# Shaping a minibinder against a Nudix hydrolase domain

The starting design is a 71-residue minibinder set against a Nudix hydrolase domain-containing protein from the Patescibacteria group. All structures and outcomes here come from computation, not from measurement.

Target sequence: MNEDLFQLGIKALIVNSEGHILLLKVNKEMLKGFSGDPYWDIPGGRIHRGSTIEETLKREVKEETGITNITRTAPLAMVLSNIRIPRDGTDTGLILSVYTCRVEEPISVILSNEHTEFRWFESKEAGALLQIKYPKEFTEKISVLHISP

Starting binder: MTMNIHVLTKGGKLKSFRLDKFDYLVALAFIKGDPDSDDEDENKAVVKDFFKKFFKDNFPGAKVRISYSDD

The binder's second strand pairs with the target backbone at Asp4, with salt bridges alongside. Its first helix lays Phe22, Val26 and Phe30 across a target loop and sheet. Its second helix and the following loop bring several phenylalanines against target Met78, Leu80 and Ile95.

Each candidate changes binder residues in the parent sequence, the best design so far. Changes carry forward only where stated.

## What do Lys15 to Arg, Phe22 to His and Phe30 to Leu do together?

This candidate is predicted to bind worse. In the parent, Lys15 forms a salt bridge with target Asp4, Phe22 lies against the target's Ile47 to Arg49 loop, and Phe30 covers the sheet. The variant cannot be placed reliably. Reduced hydrophobic coverage may be responsible, but no change is isolated.

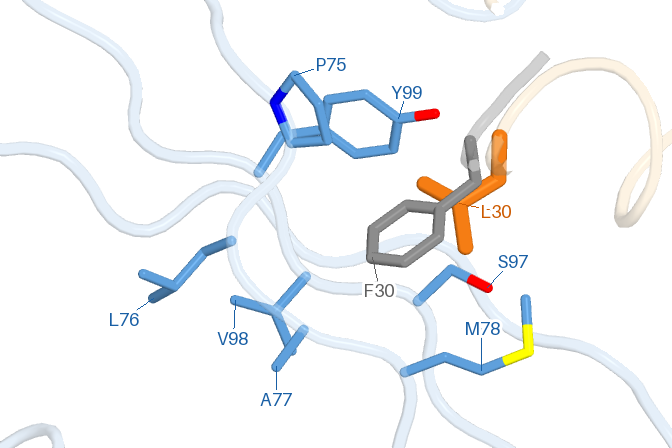
Phe30 to Leu near target Pro75, Met78 and Tyr99, with the old side chain gray, the new one orange and target residues blue. These views use one predicted model apiece and draw its polar contacts as dashes; a bond that most other predictions lack is treated as absent in the text.

## How does Asn58 to Ile fare?

It ranks lower. Both side chains touch target Leu80 from the second helix, so added hydrophobicity finds no new partner. Binder Lys15 also loses its salt bridge to target Asp4, for no evident local reason.

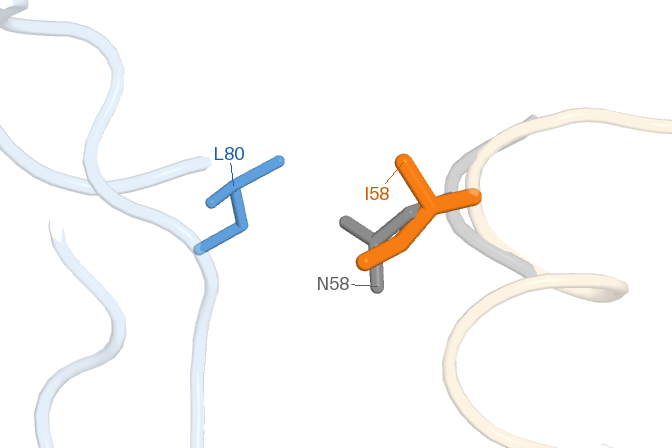
Asn58 to Ile beside target Leu80.

## What about Leu19 to Met, Phe54 to Tyr and Phe59 to Leu?

Predicted binding is far weaker, with no dependable arrangement of the complex. Leu19, on the second strand, has no lasting target contact in the parent, whereas both phenylalanines meet target Leu80. Disturbing that hydrophobic patch is a plausible cause, though the changes cannot be separated here.

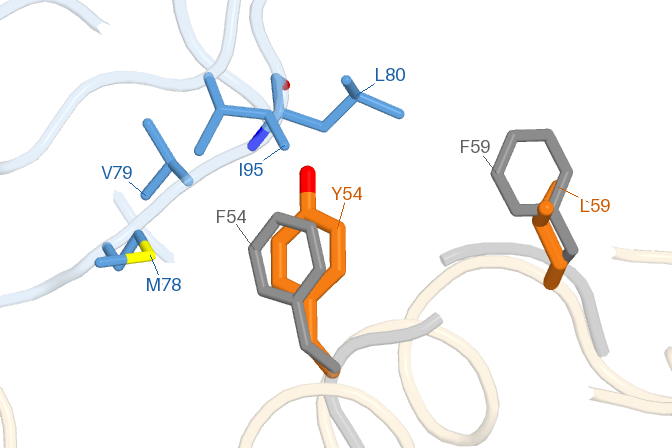
Phe54 to Tyr and Phe59 to Leu, overlaid on the earlier pose, near target Met78, Leu80 and Ile95.

## What follows from Phe30 to Val?

The candidate ranks far lower. The ring spans target Pro75, Ala77, Met78, Ser97 and Tyr99. Valine probably cannot reach across this surface and is less suited to a helix, although its own contacts are uncertain.

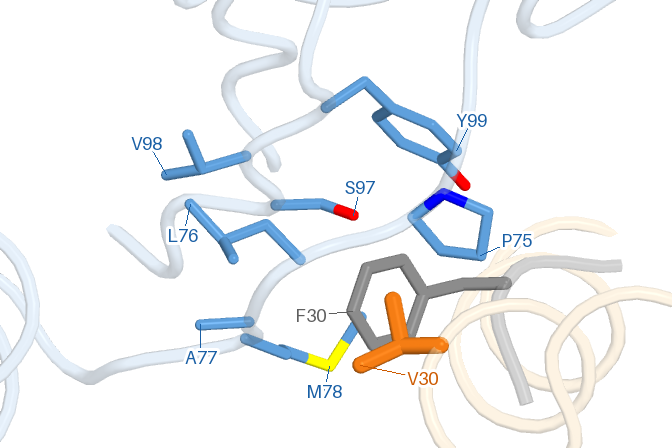
Phe30 to Val with target Pro75 through Met78 and Ser97 through Tyr99.

## Does His6 to Lys matter?

It is predicted to bind better and joins the parent sequence. His6, on the first strand, makes no consistent target contact, while lysine forms a salt bridge with target Glu3. Its length and positive charge appear to suit this acidic edge.

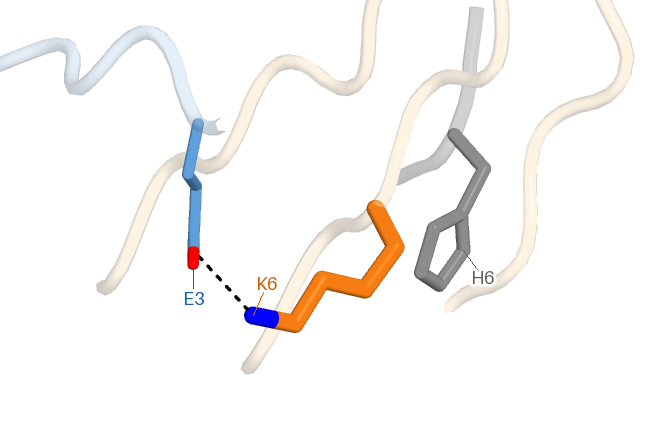
His6 to Lys beside target Glu3.

## What happens with Phe59 to Asn?

Predicted binding becomes much weaker. Phe59 rests on target Leu80 from the loop after the second helix. A small polar amide probably cannot replace that hydrophobic contact, and the binder's position becomes uncertain.

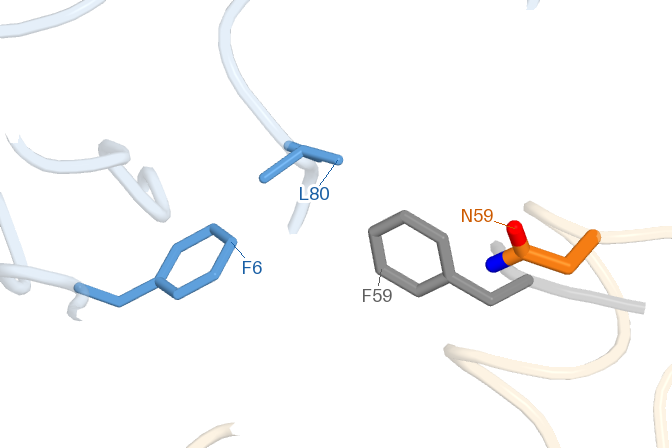
Phe59 to Asn near target Phe6 and Leu80.

## Where does Ala27 to Leu rank?

It ranks far below the parent. Ala27, in the first helix, only grazes target Met78. Leucine contacts target Leu8 and Met78, but binder Leu14 loses its backbone hydrogen bond to target Asp4. The added bulk may shift the binder enough to strain the strand pairing.

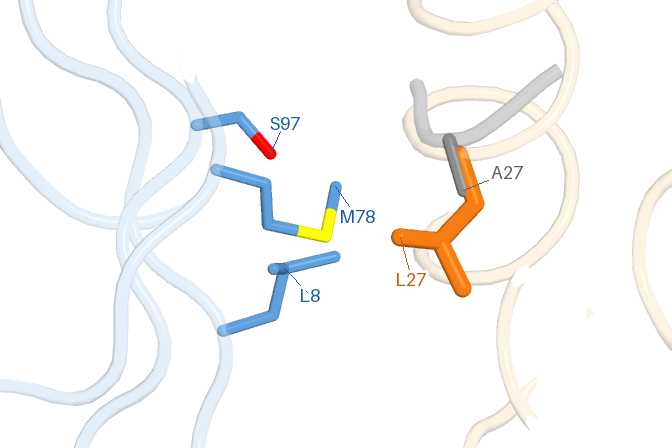
Ala27 to Leu among target Leu8, Met78 and Ser97.

## How do Phe22 to Leu, Ala27 to Leu and Phe30 to Tyr combine?

The combination is predicted to bind far worse. In this parent, Phe22 touches target Arg49, and Phe30 covers the sheet around target Met78 and Tyr99. No trustworthy placement emerges for the altered helix. Leu27 is already costly alone, so the effects of the other changes remain unknown.

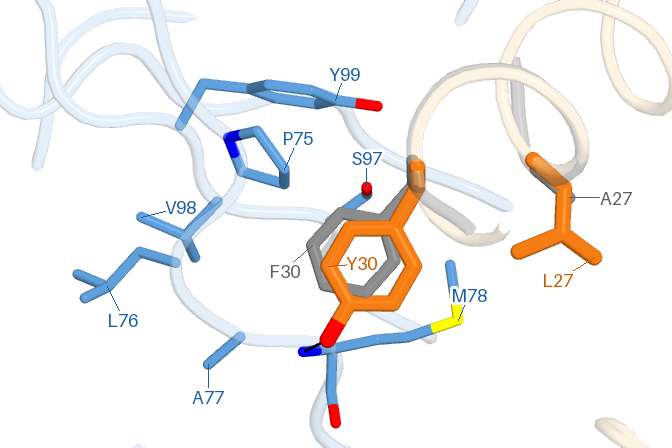
Phe30 to Tyr and Ala27 to Leu near target Pro75, Met78 and Tyr99.

## What does Arg18 to Tyr do?

Predicted binding stays about the same, and the parent keeps arginine. This second-strand residue bridges to target Glu3 in the starting design but has no persistent contact in the current parent. Tyrosine hydrogen-bonds to target Glu3 and touches target Leu5. Why these contacts bring no gain is unclear.

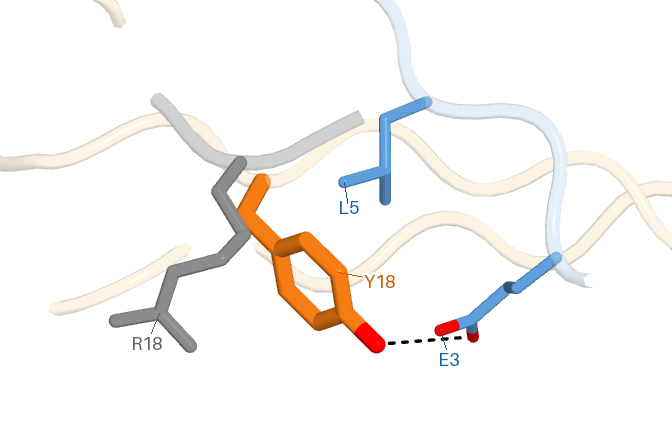
Arg18 to Tyr with target Glu3 and Leu5.

## How does Phe54 to Tyr fare alone?

It ranks far lower, and its placement is unresolved. Phe54 reaches from the second helix to target Met78, Val79, Leu80 and Ile95. Tyrosine adds only a hydroxyl, which suggests that this hydrophobic site lacks either room or a hydrogen-bond partner for it.

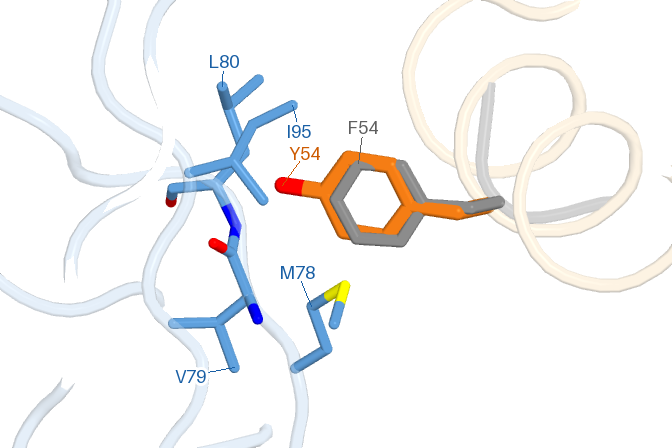
Phe54 to Tyr, overlaid on the earlier pose, with target Met78, Val79, Leu80 and Ile95.

## What does Phe30 to Val do with Lys6 in the binder?

Again, predicted binding is far weaker. The parent's ring lies across target Pro75 through Met78 and Tyr99, and the valine variant has no reliable fit. The added salt bridge apparently cannot make up for losing that coverage.

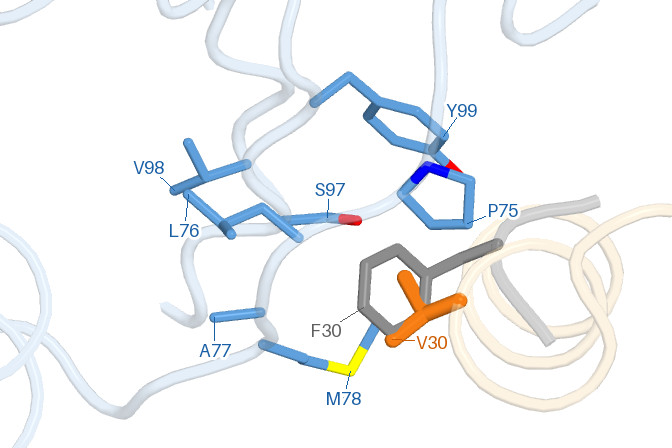
Phe30 to Val facing target Pro75, Ala77, Met78 and Tyr99.

## What about Phe59 to Glu?

This candidate is predicted to bind much worse, with no well-defined complex. A charged side chain replaces the ring beside target Leu80. As with asparagine, the likely cost is lost hydrophobic contact.

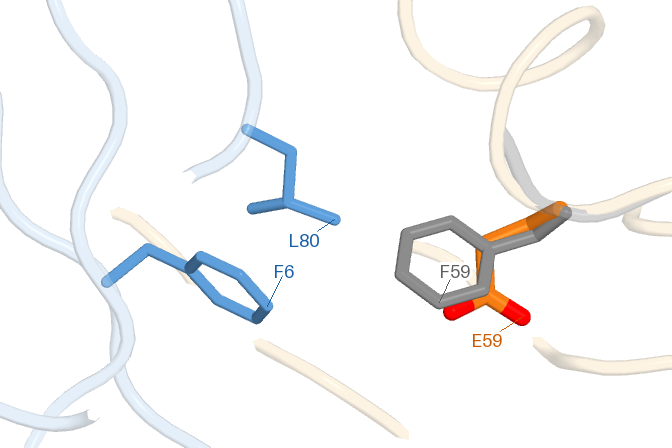
Phe59 to Glu, overlaid on the earlier pose, near target Phe6 and Leu80.

## What comes of Val26 to His?

The candidate ranks higher and becomes the parent sequence. Valine, in the first helix, touches target Leu8, Ile47 and Ile53. Histidine contacts target Ile10, Ile47 and Ile53 and hydrogen-bonds to target Ser97 and Tyr99. Its ring seems to suit a hydrophobic site with hydroxyl groups within reach.

Elsewhere, binder Phe59 gains contact with target Phe6, and binder Phe30 trades target Leu76 for Ser97.

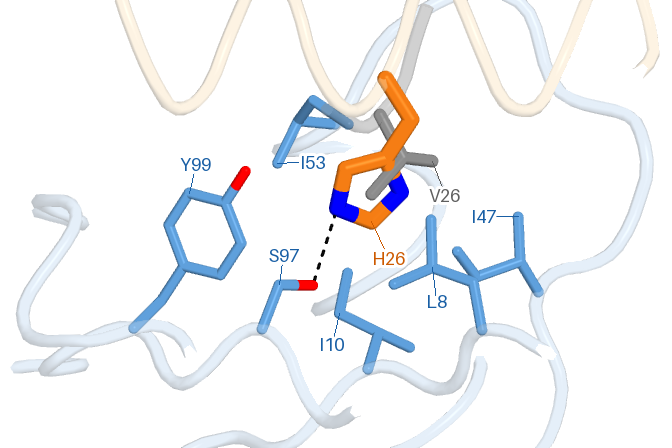
Val26 to His among target Leu8, Ile10, Ile47, Ile53, Ser97 and Tyr99.

## How does Asn58 to Met compare?

Predicted binding is far weaker. Methionine still touches target Leu80, but neighboring binder Phe59 loses target Phe6. Both hydrophobic replacements for Asn58 coincide with a loss elsewhere, hinting that asparagine helps the binder sit properly.

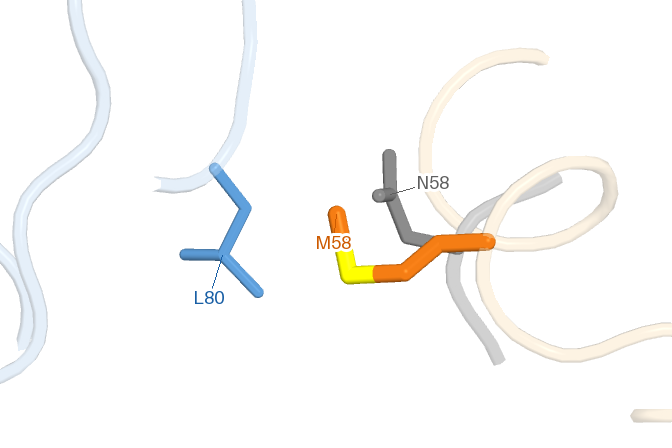
Asn58 to Met beside target Leu80.

## What happens with Lys15 to Asn, Phe50 to Val and Phe55 to Val?

Together they rank far lower and leave the binder's position in doubt. The changes remove the charge that pairs with target Asp4 and shrink second-helix side chains facing target Met78 and Ile95. Any of these could contribute.

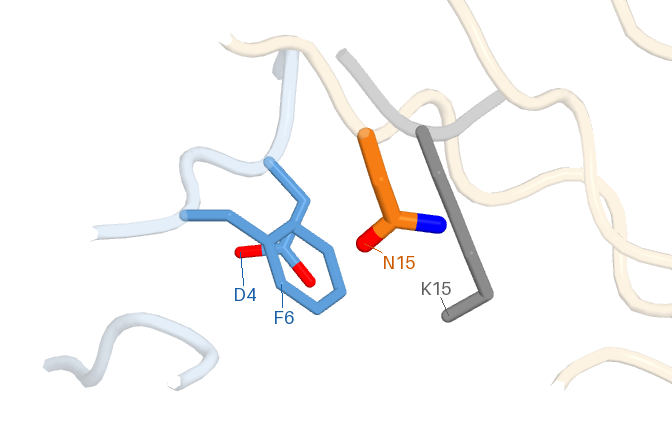
Lys15 to Asn near target Asp4 and Phe6.

## What is the effect of Phe54 to Thr?

The design is predicted to bind far worse, and no convincing complex emerges. Threonine is small and polar, unlikely to cover target Met78, Val79, Leu80 and Ile95. Taken with the tyrosine result, this suggests a need for both bulk and nonpolar character.

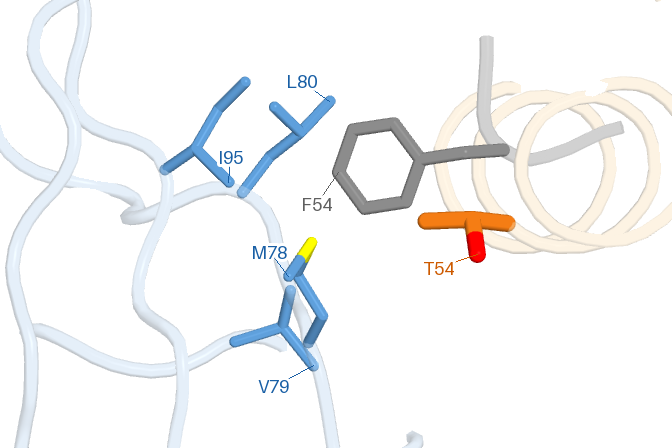
Phe54 to Thr with target Met78, Val79, Leu80 and Ile95.

## Where does Phe50 to Asp land?

It ranks much lower. Phe50 leans on target Met78 from the second helix. The variant's contacts are uncertain, but burying a carboxylate there would probably be costly, and aspartate may also weaken the helix.

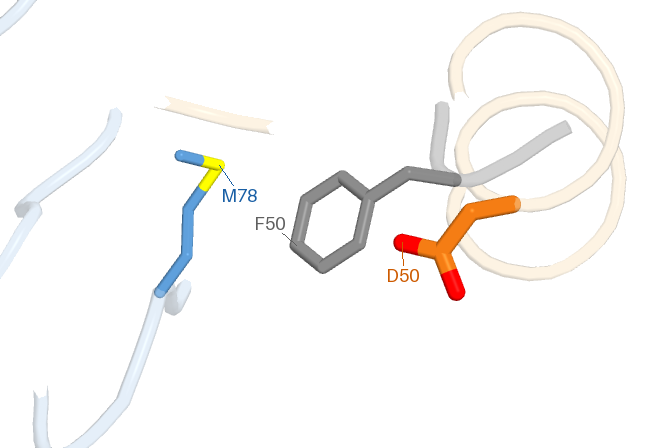
Phe50 to Asp beside target Met78.

## How do Lys15 to Glu, His26 to Phe and Phe30 to His fare?

Predicted binding is much weaker. Glu15 forms a salt bridge with target Arg84 in place of lysine's bridge to target Asp4. Phe26 fills the hydrophobic site without histidine's hydrogen bonds, while His30 hydrogen-bonds to target Ser97 and the backbone of target Ala77.

Binder Leu14 also loses its contacts with target Glu3 and Asp4, and binder Ser16 its hydrogen bond to target Glu3. The loosened strand may outweigh the new contacts, though no single change can be blamed.

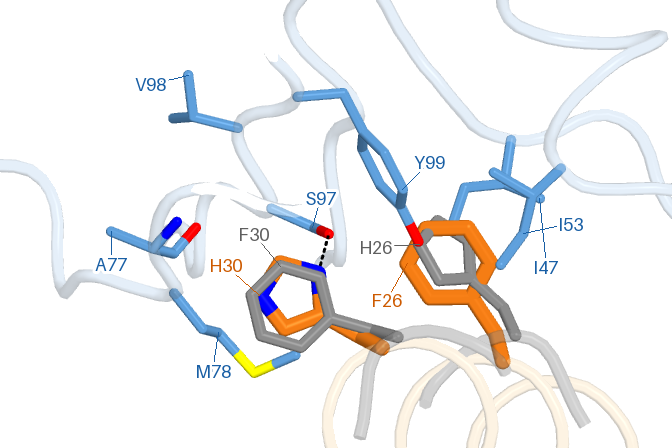
Phe30 to His and His26 to Phe near target Ile47, Ile53, Ala77, Ser97 and Tyr99.

## What do Leu14 to Arg, Ser16 to Ala and Leu25 to Asp do together?

This candidate is predicted to bind better, and all three changes are kept. On the second strand, Arg14 and Ala16 preserve backbone hydrogen bonds to target Asp4, and Ala16 also to target Phe6. Target Glu3 loses its contact with leucine and its hydrogen bond with serine, touching Ala16 instead.

Position 25, in the first helix, has no lasting target contact before or after. However, binder Asp23 gains a salt bridge to target Arg49 and binder Phe55 reaches target Phe6, while binder Phe17 loses target Leu8. A small repositioning may explain the gain, but the contacts do not show which change drives it.

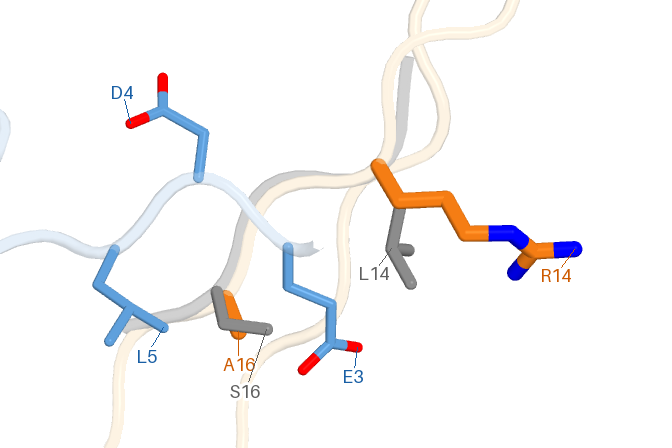
Ser16 to Ala and Leu14 to Arg along target Glu3, Asp4 and Leu5.

## Which design ranks highest overall?

The last candidate does, and it is predicted to bind far better than the start, with a confidently modelled interface. It carries His6 to Lys, Leu14 to Arg, Ser16 to Ala, Leu25 to Asp and Val26 to His.

Final binder: MTMNIKVLTKGGKRKAFRLDKFDYDHALAFIKGDPDSDDEDENKAVVKDFFKKFFKDNFPGAKVRISYSDD

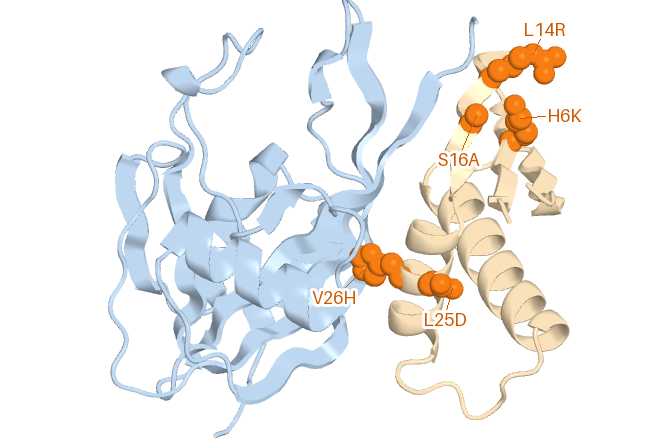
The whole final complex, with the target pale blue, the binder pale orange and side chains that differ from the start as orange spheres.

## What does this target want from a binder?

The predictions favor phenylalanine at binder positions 30, 50, 54 and 59, covering the target sheet around Met78 and Leu80. Every single change tried at these positions ranks far lower. At binder position 26 they favor histidine, which combines hydrophobic contact with a hydrogen bond to target Ser97 in the final model.

Around that core, the favored design pairs the backbone of binder positions 14 and 16 with the target strand at Asp4 and Phe6. It also matches charges: binder Lys6 and Lys15 meet target Glu3 and Asp4, while binder Asp20 and Asp23 meet target Arg49.

The predictions disfavor small or charged replacements for the core rings, a hydroxyl at binder position 54, leucine at 27, and isoleucine or methionine at 58. Extra local contact is a poor trade in these models when it comes with weaker strand pairing.